# Nanobody edits at a helix and adjoining loops of a Streptomyces acyl carrier protein

The nanobody covered one face of a helix in the target, an acyl carrier protein from Streptomyces, together with neighbouring loops. This surface combined small alanines and acidic side chains on the helix with hydrophobic residues in the loops. All structures and effects on binding described here were computed, and none was measured.

Target sequence: MGKAYGVVADILVGKFQFTEGELSPGATLEEIDLDSLGRVEFALTLRESTGVPFGDDQITLDTTLGEIADAVEAAWGAGTAVAPR

Starting nanobody: QVQLVESGGGSVQAGGSLRLSCAASGNLSSFTIVGWFRQAPGKEREGVAALIIKFLLTYYADSVKGRFTVSLDNAKNTVYLQMNSLKPEDTALYYCAAVEKFRGGNPFDPGGYDYWGQGTQVTVSA

Residues were numbered sequentially along each chain, without an antibody numbering scheme. Initially, the binder's CDR2 loop lay against target residues around Phe54, Thr63 and Ala71, while CDR3 covered the helix from Asp70 to Ala78. Every edit was made in the binder, and each variant was compared with the reference, the best design up to that point.

## Tyrosine in place of Ile52, isoleucine in place of Leu57, tryptophan in place of Thr58

When introduced together, these CDR2 edits impaired predicted binding. Tyr52 packed on target Ala71, Ile57 kept leucine's partners, and Trp58 reached target Pro84. However, binder Phe102 lost target Asp70 and Glu73, so a looser hold on the helix may have outweighed the gains.

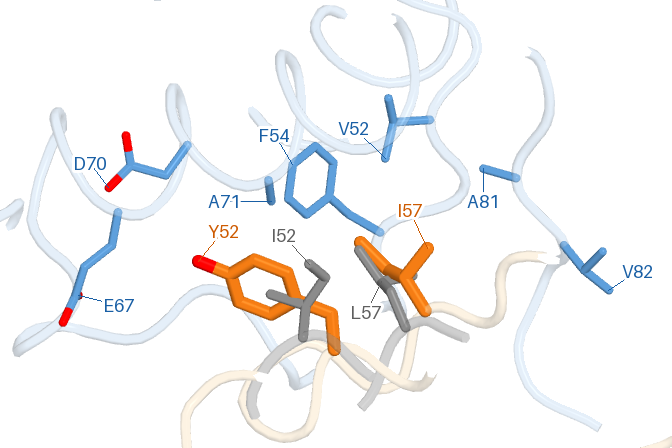
Isoleucine in place of Leu57 and tyrosine in place of Ile52 near target Val52, Phe54 and Ala71, with old side chains gray, new ones orange and target residues blue. The close-ups each come from a single predicted structure, whose polar contacts are dashed; the discussion ignores those that don't recur across predictions.

## Histidine in place of Phe55, arginine in place of Phe102, leucine in place of Arg103

These edits made predicted binding much weaker, leaving no reliable bound arrangement. Phe55 had nestled among target Phe54, Ile68 and Ala71, and Phe102 had lain on the helix; Arg103 had no stable partner. Replacing both phenyl rings with more polar groups probably cost hydrophobic packing, although no edit was isolated.

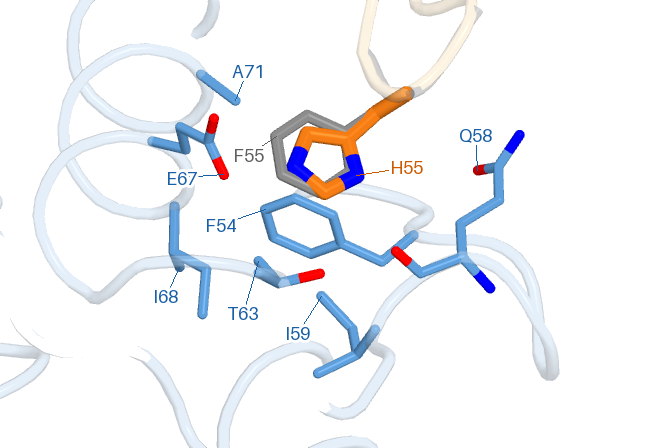
Histidine in place of Phe55, overlaid on the reference pose beside target Phe54, Ile68 and Ala71.

## Tryptophan in place of Thr58, methionine in place of Tyr59, tyrosine in place of Phe102

With these edits introduced, predicted affinity rose, and the variant became the reference. In CDR2, Trp58 only grazed target Thr80, while Met59 kept target Ala78 and Thr80 and exchanged Ala75 for Ala74. In CDR3, Tyr102 preserved phenylalanine's packing and added a hydrogen bond to the target's Ala74 backbone. The backbone of binder Gly105 also bonded to target Glu73. These bonds plausibly helped, but the credit belonged to the combination.

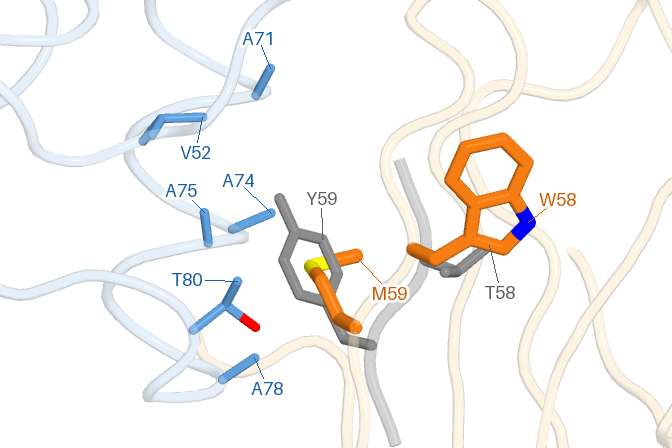
Methionine in place of Tyr59 and tryptophan in place of Thr58 near target Ala74, Ala78 and Thr80.

## Tyrosine in place of Met59

The binder was modified by restoring tyrosine in place of Met59, and its computed affinity fell. The ring reached target Ala75 and Ala81 but left Ala74, and the new hydrogen bonds from binder Tyr102 and Gly105 disappeared. Flexible methionine apparently let CDR3 sit better on the helix.

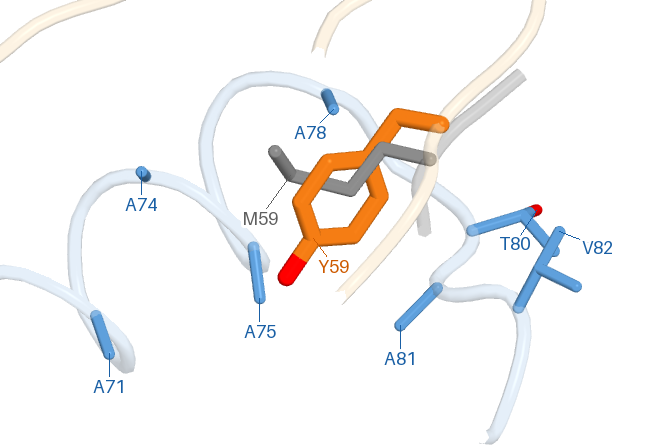
Tyrosine in place of Met59 near target Ala74, Ala75 and Ala81.

## Tryptophan in place of Phe55, tyrosine in place of Met59, asparagine in place of Tyr102

If these edits were introduced, binding was expected to weaken greatly. The complex could not be placed with confidence. Tryptophan may have crowded the site of Phe55, asparagine lacked the ring that had covered the target helix, and Tyr59 had already proved unfavorable alone.

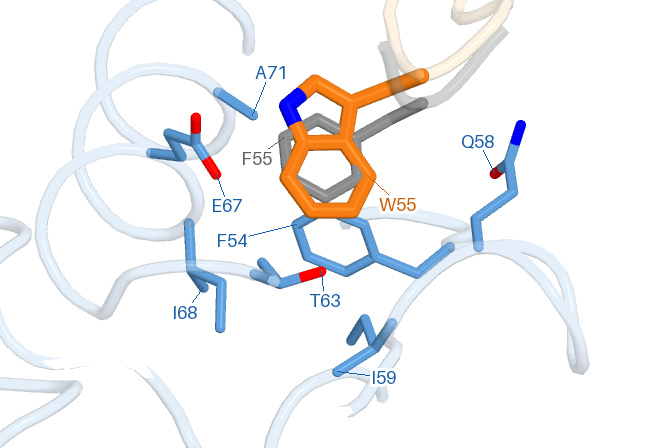
Tryptophan in place of Phe55 near target Phe54, Ile59 and Ile68.

## Proline in place of Lys54

When introduced into CDR2, proline in place of Lys54 impaired modelled binding. Lysine had packed on target Thr63 and formed a salt bridge with Glu67, whereas proline merely brushed target Gln58. Binder Tyr102 also lost its hydrogen bond. A long, positive side chain seemed to suit this acidic edge.

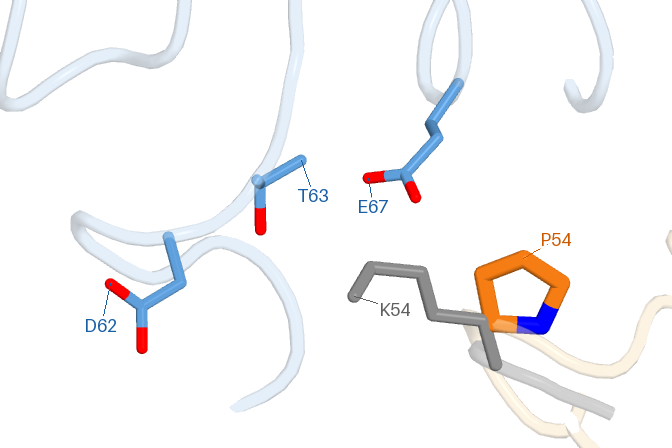
Proline in place of Lys54 near target Asp62, Thr63 and Glu67.

## Histidine in place of Pro107

Histidine in place of Pro107 made predicted binding far weaker, and no dependable complex emerged. This CDR3 proline had rested on target Ala74, Gly77 and Ala78. Its compact ring probably both fitted that shallow surface and held the loop in shape.

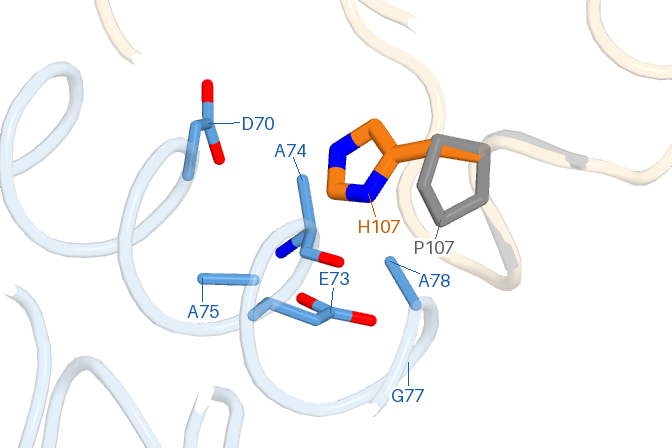
Histidine in place of Pro107, overlaid on the reference pose beside target Ala74, Gly77 and Ala78.

## Tyrosine in place of Ile52

With tyrosine in place of Ile52, computed affinity rose, and the edit was carried forward. Isoleucine had packed only on target Ala71, whereas tyrosine extended across Asp70, Ala71 and Ala74. Small alanines leave room for a broad ring to lie against a helix, which may explain the gain. The earlier combination containing this edit had given no sign of that benefit.

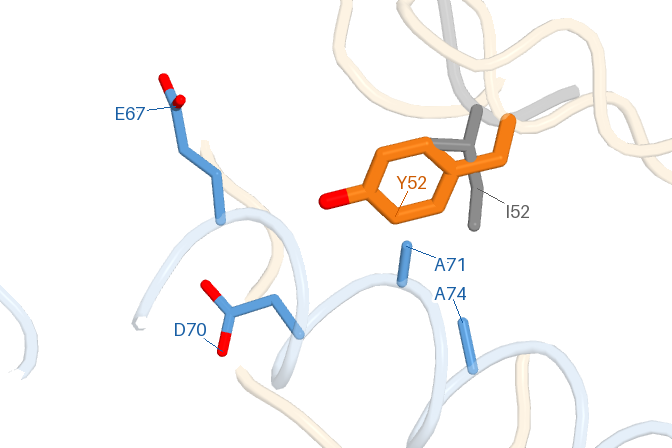
Tyrosine in place of Ile52 near target Asp70, Ala71 and Ala74.

## Leucine in place of Ile33, valine in place of Tyr102, glycine in place of Phe108

The binder was modified through these edits, and its predicted affinity fell sharply. None of the new residues held a stable contact. Ile33 in CDR1 had only skimmed target Ala74, but Tyr102 had covered target Asp70 and Ala74, and Phe108 had covered Ala78. Removing both CDR3 rings was the likelier cause.

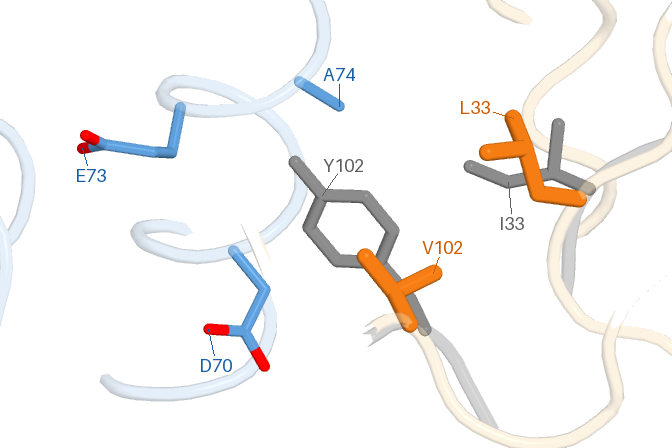
Valine in place of Tyr102 and leucine in place of Ile33 near target Asp70, Glu73 and Ala74.

## Alanine in place of Gly105, lysine in place of Asn106, arginine in place of Pro107

If these CDR3 edits were introduced, binding was expected to weaken markedly. No convincing bound arrangement remained. The original segment had bonded to target Glu73 through Gly105 and followed the helix end through Pro107. Larger side chains and altered backbone preferences may have disrupted that close fit.

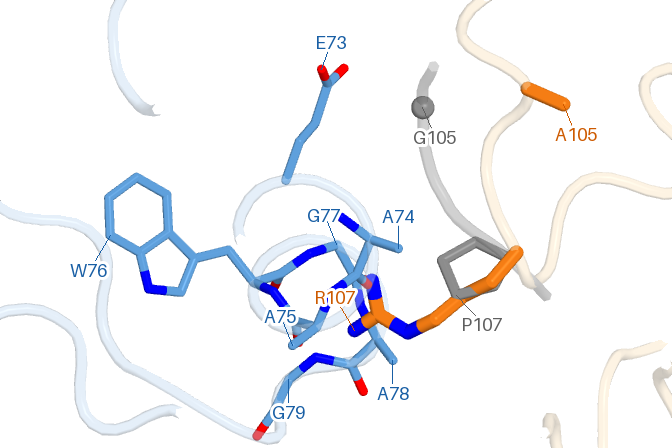
Arginine in place of Pro107 and alanine in place of Gly105, overlaid on the reference pose beside target Glu73, Ala74 and Ala78.

## Proline in place of Tyr102

When introduced alone, proline in place of Tyr102 impaired predicted binding. Packing on target Asp70 and Ala74 vanished, as did the hydrogen bonds from binder positions 102 and 105. Proline presumably lacked the reach of an aromatic side chain, and it offered no hydrogen-bond donor.

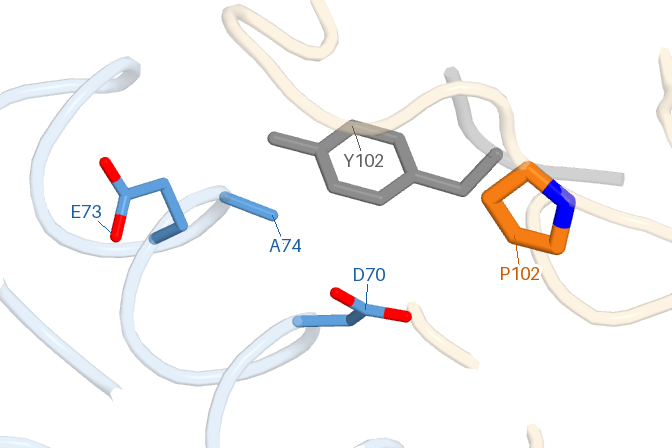
Proline in place of Tyr102 near target Asp70, Glu73 and Ala74.

## Proline in place of Asn106

Proline in place of Asn106 made essentially no difference to predicted binding, and the reference was retained. Asparagine had lightly touched target Gly77 and Ala78, and proline still grazed Gly77. This CDR3 position apparently had little to lose in that design.

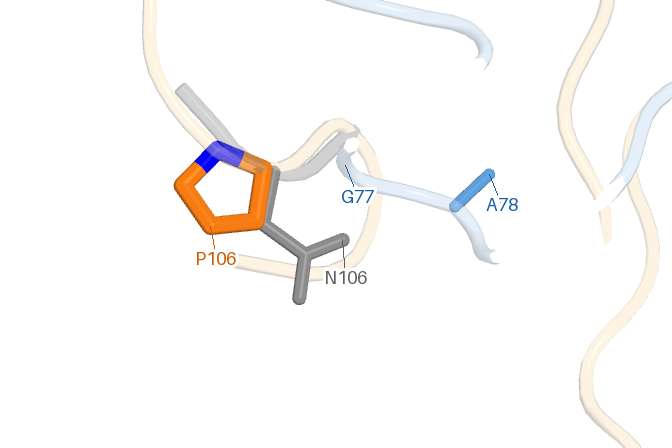
Proline in place of Asn106 near target Gly77 and Ala78.

## Isoleucine in place of Leu57

With isoleucine in place of Leu57, modelled affinity rose, and this variant became the reference. Both isomers packed on target Val52, Pro53 and Phe54, so the local contacts did not explain the gain. Elsewhere, binder Phe55 formed a backbone-to-backbone hydrogen bond with target Gly55, and framework Lys65 bonded to the target's Gly79 backbone. Isoleucine's branching near the backbone may have subtly reseated CDR2.

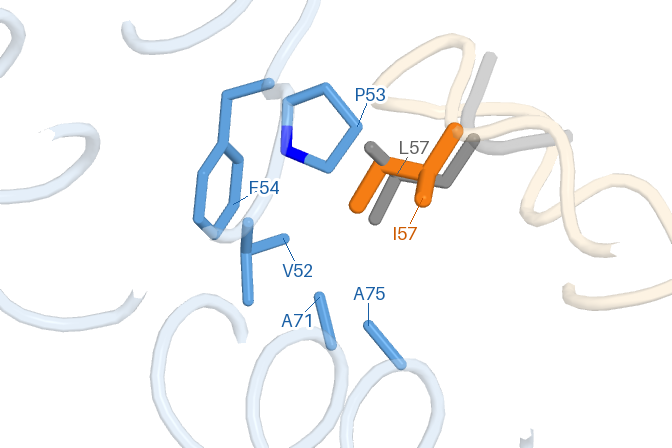
Isoleucine in place of Leu57 near target Val52, Pro53 and Phe54.

## Tryptophan in place of Phe55, isoleucine in place of Tyr102, arginine in place of Asn106

The binder was modified through these edits, and its computed affinity dropped steeply, with no trustworthy complex. They replaced the phenyl ring between target loop and helix, the tyrosine bonded to target Ala74, and an asparagine now bonded to the target's Gly77 backbone. Their separate costs could not be resolved.

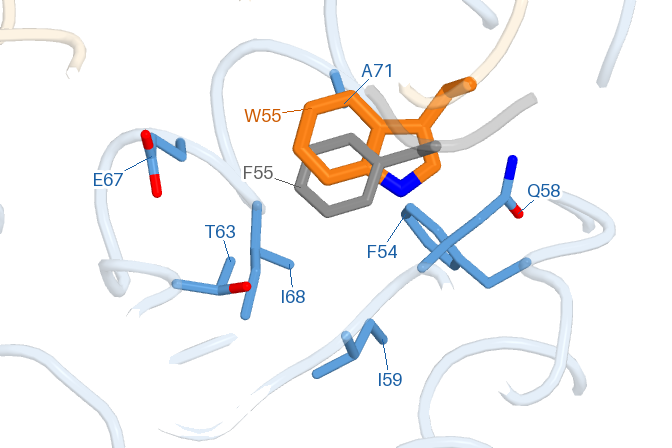
Tryptophan in place of Phe55 near target Phe54, Thr63 and Ile68.

## Tyrosine in place of Phe55

If tyrosine was introduced in place of Phe55, binding was expected to weaken substantially. The ring kept most partners but lost target Glu67 and Ile68, and binder Tyr102 lost its hydrogen bond. The added hydroxyl was probably hard to accommodate in this snug, largely hydrophobic site.

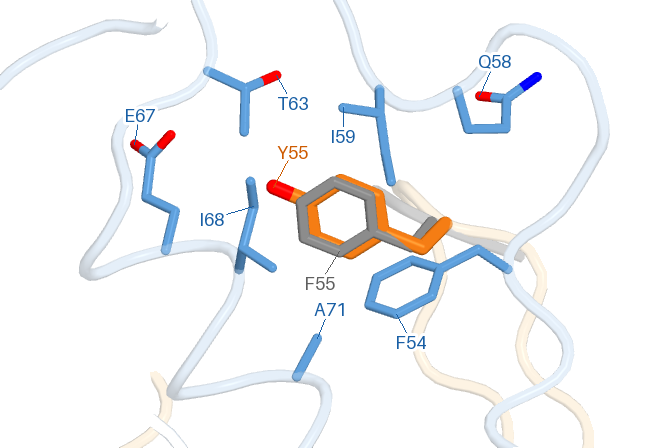
Tyrosine in place of Phe55 near target Phe54, Glu67 and Ile68.

## Isoleucine in place of Leu56, glutamate in place of Gly104, valine in place of Pro107

When introduced together, these edits severely impaired predicted binding. Ile56 kept leucine's contact with target Gln58. In CDR3, however, Glu104 brought negative charge close to target Asp70, and Val107 retained target Ala74 while losing Gly77 and Ala78. Repulsion and poorer packing may both have contributed.

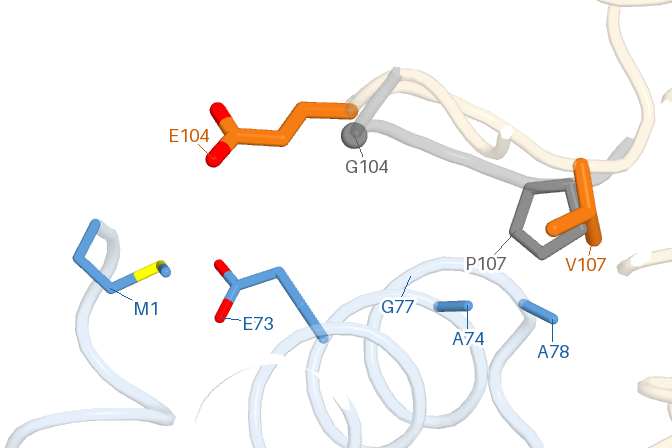
Valine in place of Pro107 and glutamate in place of Gly104 near target Glu73, Ala74 and Ala78.

## Glutamate in place of Phe55

Glutamate in place of Phe55 made predicted binding much weaker and left the complex poorly defined. A carboxylate among target Phe54, Ile59 and Ile68 would be costly to strip of water, and it could also repel target Glu67.

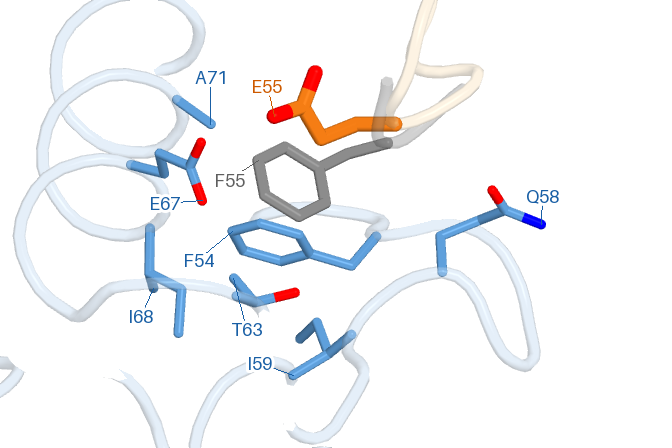
Glutamate in place of Phe55, overlaid on the reference pose beside target Phe54, Glu67 and Ile68.

## Arginine in place of Tyr52

With arginine in place of Tyr52, computed affinity fell greatly, and no reliable pose was found. Tyrosine had covered target Ala71 and Ala74. Despite nearby acidic residues, this patch seemed to favor uncharged packing over a positive side chain.

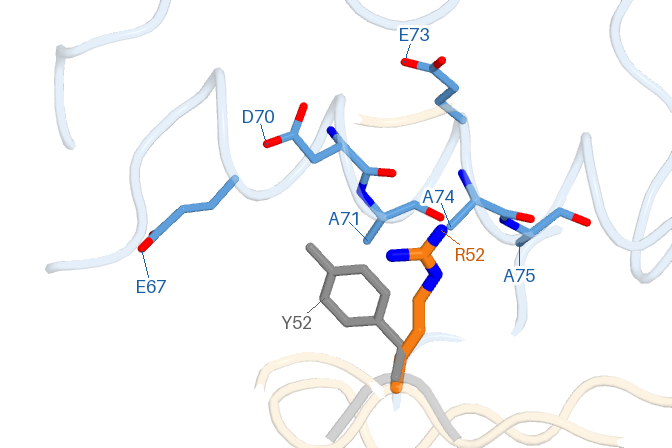
Arginine in place of Tyr52, overlaid on the reference pose beside target Asp70, Ala71 and Ala74.

## Tyrosine in place of Ile57

The binder was modified with tyrosine in place of Ile57, and its predicted affinity fell sharply. Tyrosine reached target Ala75 and hydrogen-bonded to Thr80, but left target Phe54. Binder Phe55 lost target Ile59 and the backbone bond to Gly55. The larger ring may have displaced CDR2 at a cost that new contacts could not repay.

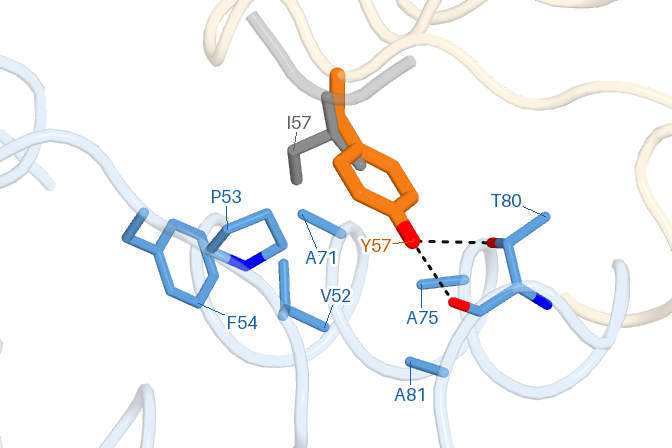
Tyrosine in place of Ile57 near target Phe54, Ala75 and Thr80.

## The best design and the preferences of the target

The best design carried Tyr52, Ile57, Trp58, Met59 and Tyr102. Its interface was modelled with confidence, and its predicted binding was far better than that of the starting nanobody.

Final sequence: QVQLVESGGGSVQAGGSLRLSCAASGNLSSFTIVGWFRQAPGKEREGVAALYIKFLIWMYADSVKGRFTVSLDNAKNTVYLQMNSLKPEDTALYYCAAVEKYRGGNPFDPGGYDYWGQGTQVTVSA

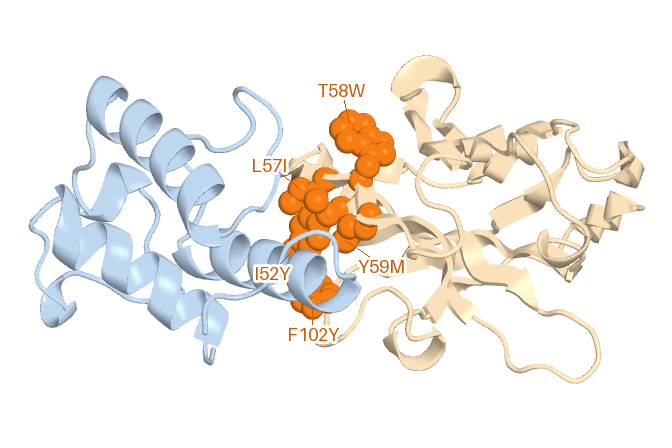
The final complex, with the target pale blue, the binder pale orange and side chains differing from the start as orange spheres.

In CDR2, the predictions favored phenylalanine at position 55, lodged between the target's loop and helix, and aliphatic isoleucine at 57 against target Val52, Pro53 and Phe54. They also favored tyrosine at 52 over the helix alanines, lysine at 54 paired with target Glu67, and flexible methionine at 59 beside target Ala78. Trp58 made no stable final contact, and its contribution remained unknown.

In CDR3, they favored an aromatic residue at 102, with tyrosine able to bond to the target's Ala74 backbone, and compact proline at 107. Gly105 and Phe108 also engaged the helix but were never edited alone.

The predictions argued against polar or charged groups at binder position 55, arginine at 52, a bulky ring at 57, proline at 54 or 102 and, less certainly, negative charge near target Asp70. Overall, they favored close, mostly uncharged packing supported by backbone hydrogen bonds, with a salt bridge at the acidic edge.